Side-chain preferences of a minibinder against an acyltransferase domain protein

The target was a phospholipid/glycerol acyltransferase domain-containing protein from unclassified Elusimicrobiota.

Target sequence: MFAAYLRLNFRLRGREVSGLENLPETGAVIVAANHVSLVDPPFIGSTMELVRHTRYLAKGELFRLPVAGWVLRRWGVIPVDRARGDVGAVRRAVSVLRQEGCILVFPEGTRSRGGVPGRPKSGVSLLARESGACVVPARVWDTDRWLGPGKMRLRFGRPFRYDEDGSREGDRRFAERVMREIFSLQAGA

Starting binder sequence: MSYEERVAEFGRIFRAVRAEMERKGLSQDDFEEFVSLFMADFMRFGILEAFEERRRGRNVPFPWE

Modelled complex:
């Protein structure tokens, strides 16, 4: 763990970041990123912190553990109930966004091993629709190789807003759009 | 807090969390989710500290420098 932290810290010195100007300094913002490695939250989040304070989501079950739960609450991590499909699953995240907060989400819900896009979950659509937040797509490359040589890459795309009809199918289409916006981002030339 | 003190505190928290997750039978993915967020918070702490010290005129490196 300590050695991994040191290597992550050293690795981030070699990172390539583009499109950070697309992250609004104020207002309700959802940054939606692909997820392939355990270092994605610290890599993306530390970069976002250069612009504004960023909050993270975590599985609600972790908050029931005495030490882990205490730590996550102290850090301001937002619990989500991944078993629910309604606004109740993301109610606290919507509240943070309505107070003009900034959160990092992974629409796939879990890490996508091997870099292949997973199916998006509608949670990102619920968040965007219920909060009115803009969505900033973000894409990472090579974060599963964070212990090796070379640079990890991060690109932020242009913001967009929920543009569907609020139906279940509309939320599904929006979540698919979010995934398309993420994966249309290309590494620099 | 000094670098050594952060490392020691990190080790104590990590061991305690690992132990309670093992007792509850939680998955490796659950542990890795916690570790990922722990590292994100640790990086945020280092970033905020560096900004504050630079505002005071000290040349303290960011976590990635």
């Amino acid at each position: 763990m300590f050695a991994a932290y040191l290597r992550l810290n050293f690795r981030l010195r070699g990172r390539e970041v583009s499109g950070l100007e697309n992250l609004p300094e104020t207002g309700a913002v959802i940054v939606a990123a692909n997820h392939v490695s355990l270092v994605d939250p610290p890599f993306i989040g530390s970069t976002m912190e250069l612009v504004r304070h960023t909050r993270y989501l975590a599985k609600g079950e972790l908050f029931r553990l005495p030490v882990a739960g205490w730590v996550l609450r102290r850090w301001g991590v937002i619990p989500v109930d991944r078993a629910r499909g309604d606004v109740g699953a993301v109610r606290r995240a919507v509240s943070v966004l309505r107070q003009e907060g900034c959160i990092l989400v992974f629409p796939e819900g879990t890490r996508s091993r091997g870099g292949v896009p997973g199916r998006p979950k509608s949670g990102v659509s619920l968040l965007a629709r219920e909060s009115g937040a803009c969505v900033v797509p973000a894409r990472v490359w090579d974060t599963d190789r964070w212990l090796g040589p070379g640079k990890m890459r991060l690109r932020f795309g242009r913001p967009f807003r929920y543009d569907e009809d609020g139906s279940r199918e509309g939320d599904r289409r929006f979540a698919e759009r979010v995934m398309r916006e993420i994966f249309s981002l290309q590494a620099g030339a | 807090m000094s670098y050594e003190e952060r490392v020691a505190e990190f080790g104590r928290i990590f061991r305690a969390v690992r132990a309670e997750m093992e007792r509850k039978g939680l998955s490796q993915d659950d542990f890795e989710e916690f570790v990922s967020l722990f590292m994100a918070d640790f990086m945020r702490f280092g970033i905020l500290e560096a900004f504050e010290e630079r505002r005071r005129g000290r040349n303290v490196p960011f976590p990635w420098e």

All structures and binding outcomes here were predicted by computation, and none was measured.

1. With A40Q installed, the binder was predicted to be inferior to the starting design, which remained the running best. Ala40, in the binder's second helix, had rested against target Pro42 and Tyr56. The variant could not be placed reliably on the target, so it is only an inference that the longer, polar glutamine suited this ring-lined spot poorly.

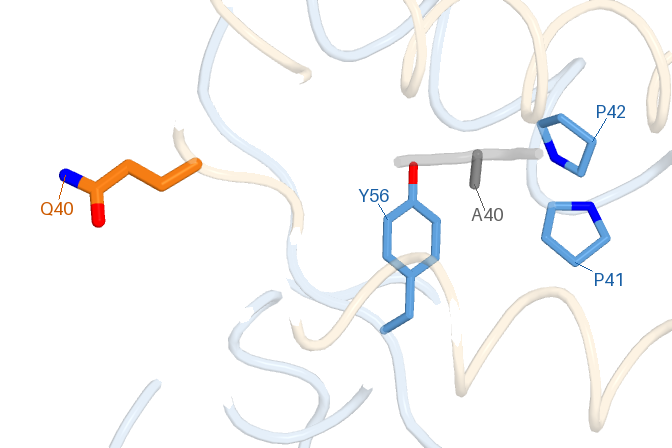
A40Q laid onto the earlier design's pose near target Pro41, Pro42 and Tyr56, with the old side chain gray, the new one orange and target residues blue. Dashes in these pictures mark polar contacts in a single prediction; a bond that most other predictions lack is treated as absent in the text.

2. Predicted affinity with D41I and P63S showed no real departure from the running best, and neither mutation was kept. In the second helix, Ile41 still lay against target Trp75 but could not form the hydrogen bond that aspartate had made. In the binder's tail, Ser63 lost proline's backbone hydrogen bond to target Asn9. Neither bond appeared essential.

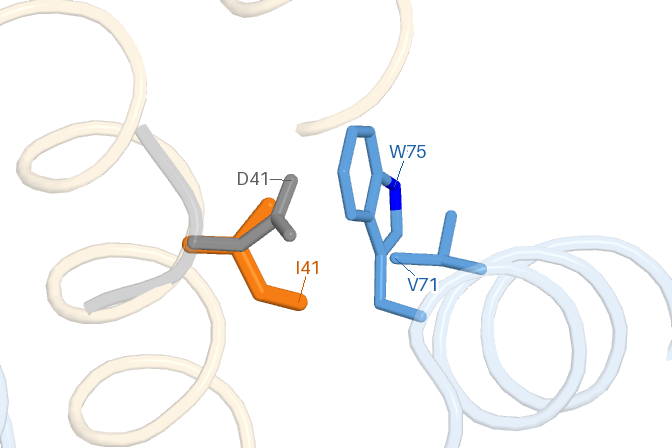
D41I beside target Val71 and Trp75.

3. In summary, I47V was a predicted improvement, and this design became the running best. Ile47 in the second helix had touched target Ser46 and Glu49, whereas valine, one carbon smaller, touched only Glu49. Binder Phe51 and Phe62 gained contact with target Leu50, although the tail lost backbone hydrogen bonds. The smaller side chain may have let the aromatic rings settle closer.

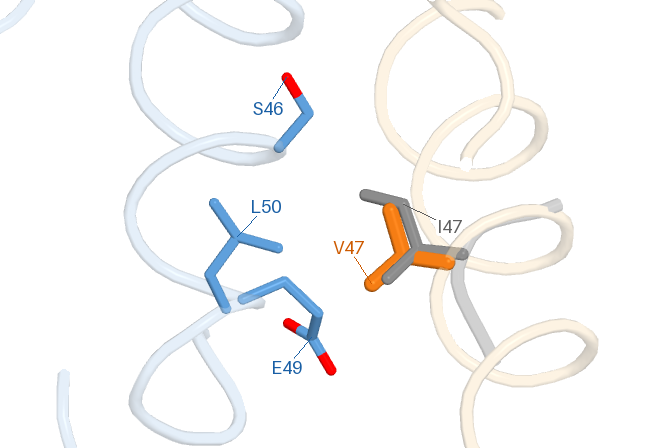
I47V with target Ser46, Glu49 and Leu50.

4. K24D was expected to leave the strength of the complex about unchanged, and was not kept. At the end of the binder's first helix, lysine and aspartate both leaned on target Leu65. That nonpolar partner offers no charge to pair with, which may explain why reversing the charge mattered little.

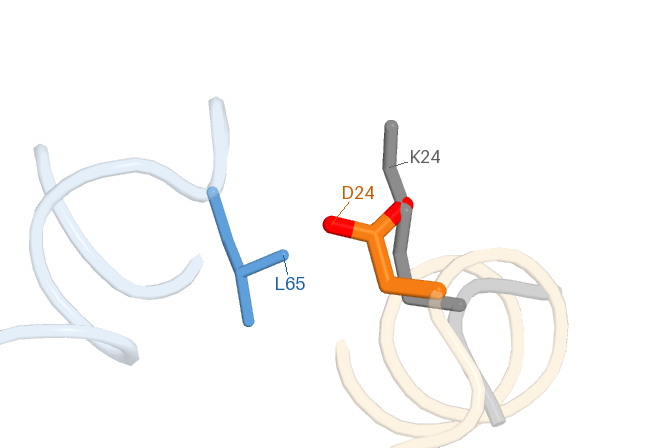
K24D next to target Leu65.

5. The F10Y variant was modelled as a far stronger binder than the running best and replaced it. Phe10 in the first helix had made no lasting target contact, but tyrosine lay against target Trp75. Along that helix, Tyr3 gained a hydrogen bond to target Arg7, Glu9 a salt bridge to target Arg74, and Ile13 a contact with target Val71, while contacts with target Met1 and Phe2 were lost. The added hydroxyl may have favored a different seating of the helix.

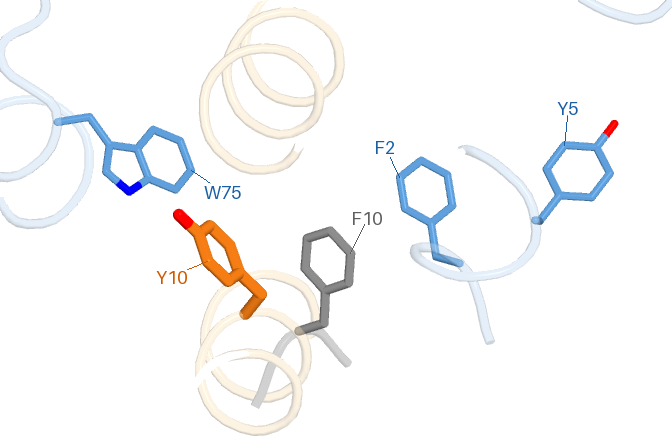
F10Y with target Phe2, Tyr5 and Trp75.

6. With E33L installed, the binder was predicted to be far inferior, and the mutation was dropped. Glu33 in the second helix had touched target Ala58 and Leu62 and formed a hydrogen bond to the backbone of target Lys59. Leucine's side chain cannot accept that bond, a plausible cause, although the variant had no dependable pose to inspect.

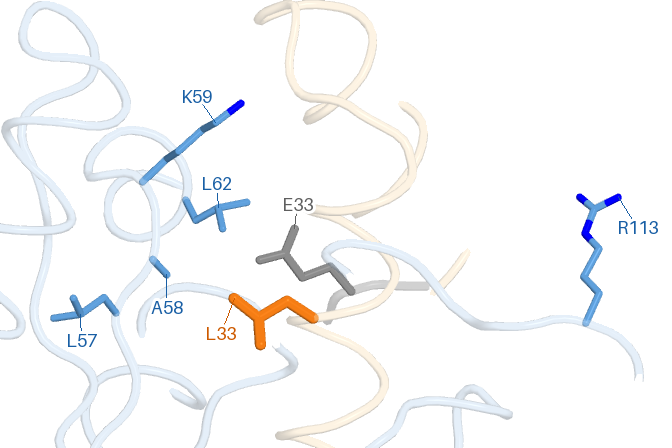
E33L among target Leu57, Ala58, Lys59, Leu62 and Arg113.

7. Computed affinity with D30Y stayed level with the running best, so aspartate was retained. Early in the second helix, Asp30 had formed a salt bridge with target Lys59 and touched target Leu62. Tyrosine lay across target Lys59, Glu61 and Leu62, while binder Glu33 took up a salt bridge with that lysine, perhaps compensating.

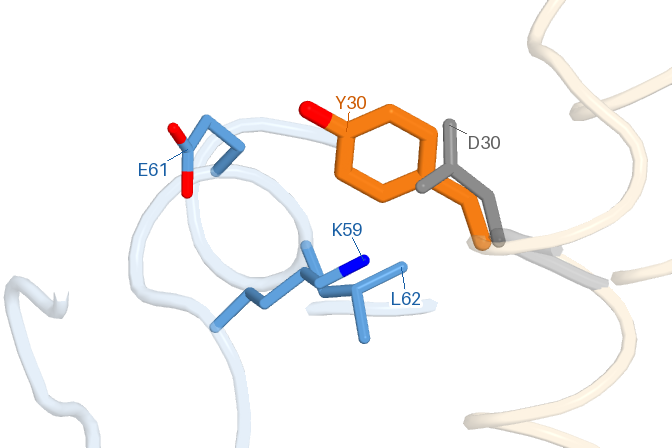
D30Y beside target Lys59, Glu61 and Leu62.

8. Taken together, L26Y and E33L were a large predicted setback, and both were discarded. Leu26, in the loop between the binder's helices, had touched target Leu65, but the variant's placement was too uncertain to assign new contacts. E33L alone had already caused a large decline, so the tyrosine's own effect could not be judged.

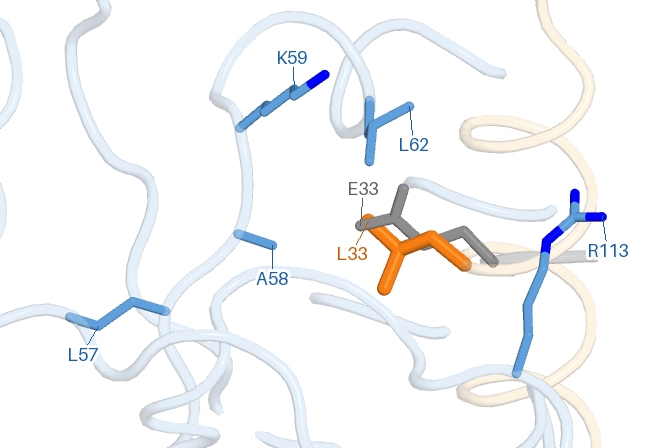
E33L in the double mutant, with target Leu57, Ala58, Lys59, Leu62 and Arg113.

9. E20N was expected to weaken the complex greatly, and was rejected. Glu20 in the first helix had lain along target Leu65, Pro66 and Val67, forming hydrogen bonds to the backbone of target Val67 and Ala68. Asparagine only grazed this stretch and lost those bonds. A carboxylate suits the exposed backbone NH groups at the start of a helix, and the shorter, neutral amide probably could not cap this one.

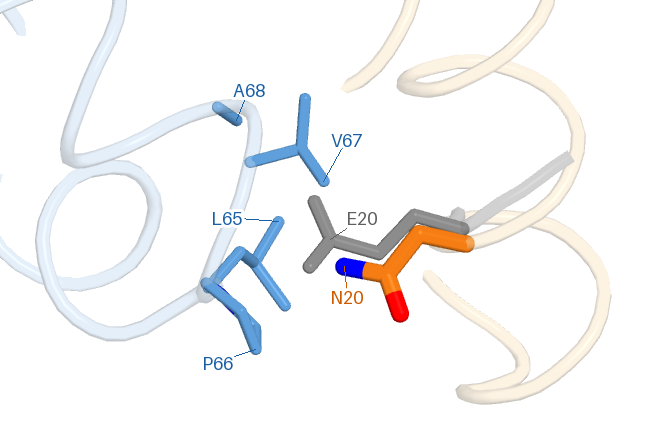
E20N near target Leu65, Pro66, Val67 and Ala68.

10. The E65K variant was essentially no different from the running best in predicted binding, and was set aside. The binder's last residue exchanged a backbone hydrogen bond with target Arg11 for a glancing contact with target Arg15. Chain ends are often mobile, which may be why even a positive charge near arginines was tolerated.

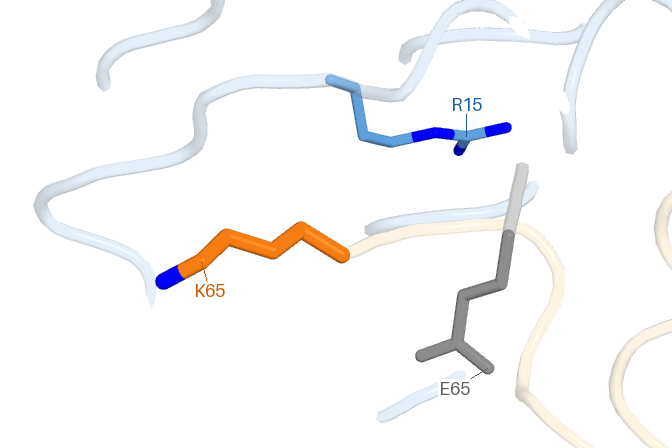
E65K near target Arg15, with the old binder laid onto the new pose.

11. With L26A and E49Y installed, the binder was predicted to be superior and became the running best. In the connecting loop, alanine gave up leucine's contact with target Leu65. Binder position 49, in the second helix, had no consistent target contact as either glutamate or tyrosine. The contacts did not explain the gain, and neither mutation could be credited alone.

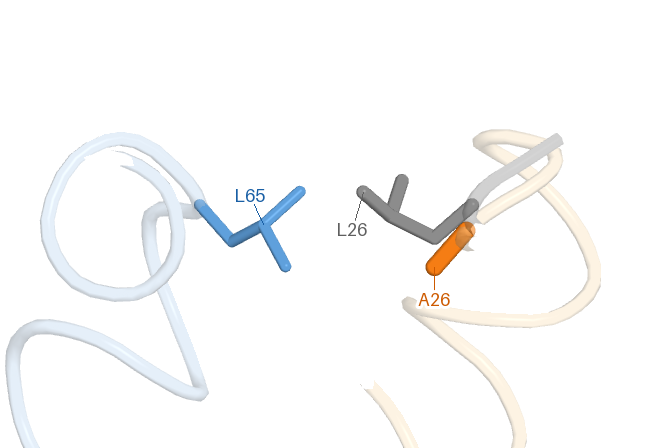
L26A near target Leu65.

12. Predicted affinity with D30I roughly matched the running best, which stayed in place. Isoleucine lost the salt bridge to target Lys59, kept contact with target Leu62 and added target Glu61. As with tyrosine here, extra packing may have offset the missing charge pair.

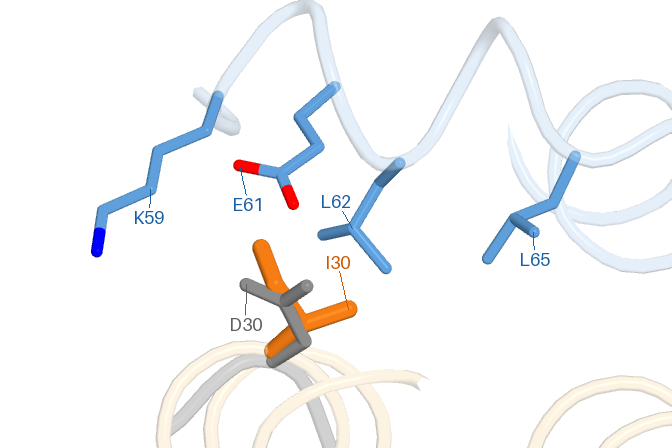
D30I with target Lys59, Glu61, Leu62 and Leu65.

13. On balance, I13W was computed to be a neutral change, and was not adopted. Ile13 in the first helix had touched target Val71 and Trp75, and tryptophan also reached target Trp70 and Arg74. Binder Glu9, however, lost its salt bridge to that arginine, possibly cancelling the benefit of the broader ring.

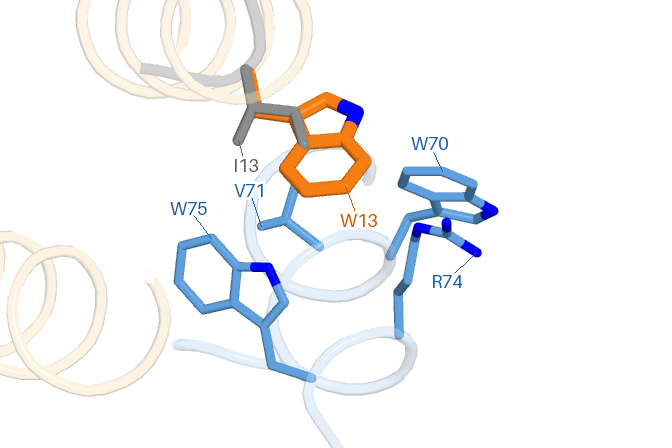
I13W among target Trp70, Val71, Arg74 and Trp75.

14. F51Q was expected to leave the complex about as stable as before, and phenylalanine stayed. Late in the second helix, Phe51 had rested on target Leu50, whereas glutamine only brushed target Glu49 and Leu50. This hydrophobic contact apparently contributed little by itself, making it an unlikely sole explanation for the gain from I47V.

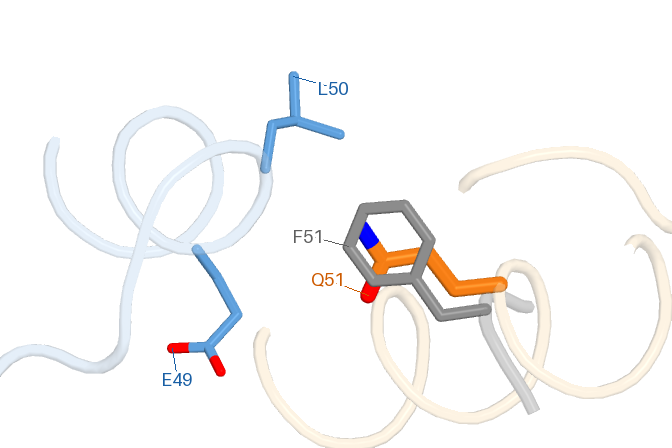
F51Q beside target Glu49 and Leu50.

15. The V17W variant was modelled as a weaker binder than the running best, and was dropped. Val17 in the first helix had fitted against target Val67 and Ala68, but tryptophan kept only the alanine contact. Although binder Phe34 also gained contact with that alanine, the bulky indole probably fitted this site less well than compact valine.

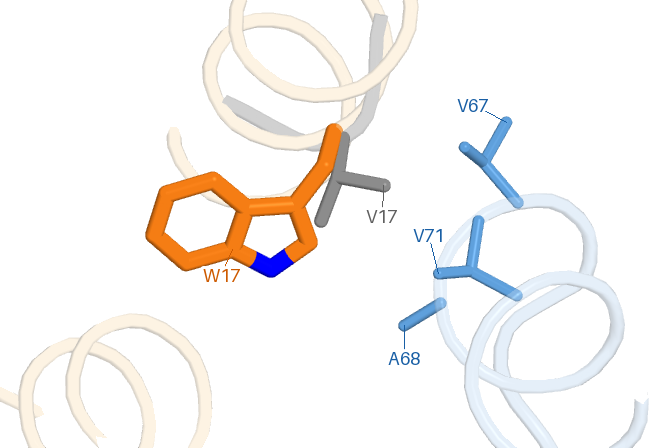
V17W with target Val67, Ala68 and Val71.

16. With F51Y and F62E installed, the binder was predicted to be about equivalent, and neither was carried forward. Binder Tyr51 preserved the contact with target Leu50, while Glu62 in the tail left that leucine for a salt bridge with target Arg15. Elsewhere, binder Val47 gained target Leu50 and binder Tyr10 lost target Trp75, among other shifts. The gains and losses seemed to balance.

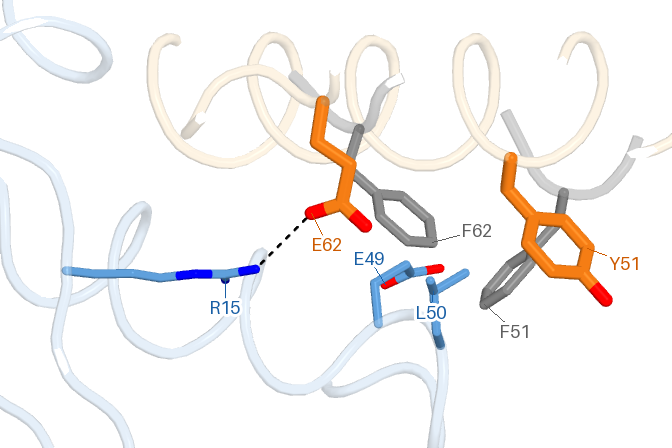
F51Y and F62E with target Arg15, Glu49 and Leu50.

17. Computed affinity with F34L and A40W declined from the running best, and both second-helix mutations were rejected. Phe34 had covered target Val71, Leu72 and Trp75, whereas leucine touched only target Leu62. Trp40 kept alanine's contacts with target Pro41, Pro42 and Tyr56 and added target Gly45, while binder Leu37 lost target Leu72. Lost aromatic packing, crowding at position 40, or both could have been responsible.

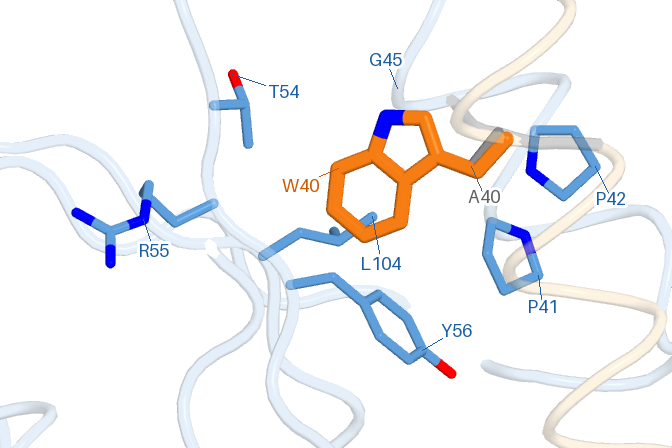
A40W among target residues including Pro41, Pro42, Gly45 and Tyr56.

The best design overall was design 11, which carried F10Y, L26A, I47V and E49Y. It was predicted to bind far better than the start, and its interface was modelled with confidence.

Final binder sequence: MSYEERVAEYGRIFRAVRAEMERKGASQDDFEEFVSLFMADFMRFGVLYAFEERRRGRNVPFPWE

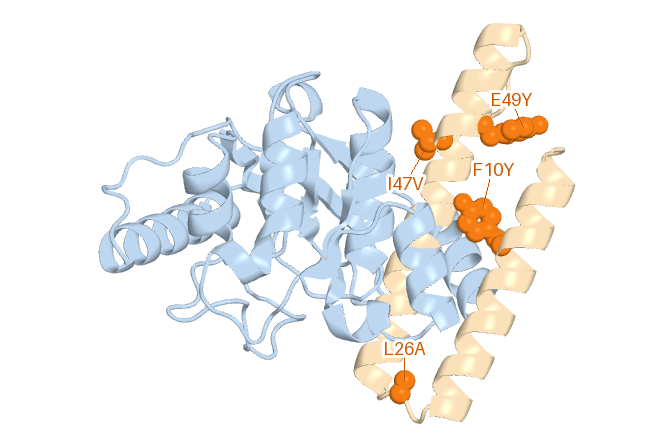
The whole final complex, with the target pale blue, the binder pale orange and side chains that differ from the start as orange spheres.

For this target, the predictions favored long acidic side chains that reach its backbone: binder Glu20 at target Val67 and Ala68, and binder Glu33 at target Lys59. They also favored aromatic and aliphatic cover around target Val71 and Trp75, supplied by binder Tyr10, Ile13, Phe34 and Phe38, with tyrosine much preferred to phenylalanine at position 10. Compact side chains did best at binder Val17, Ala40 and Val47, while Ala26 and Tyr49 were favored as a pair for no evident reason.

Binder positions 13, 24, 30, 41, 51, 62, 63 and 65 tolerated the mutations tried, some only in pairs, without predicted gain. The predictions argued against shortening and neutralizing binder Glu20, making Glu33 hydrophobic, placing tryptophan at 17 or glutamine at 40, and combining leucine at 34 with tryptophan at 40.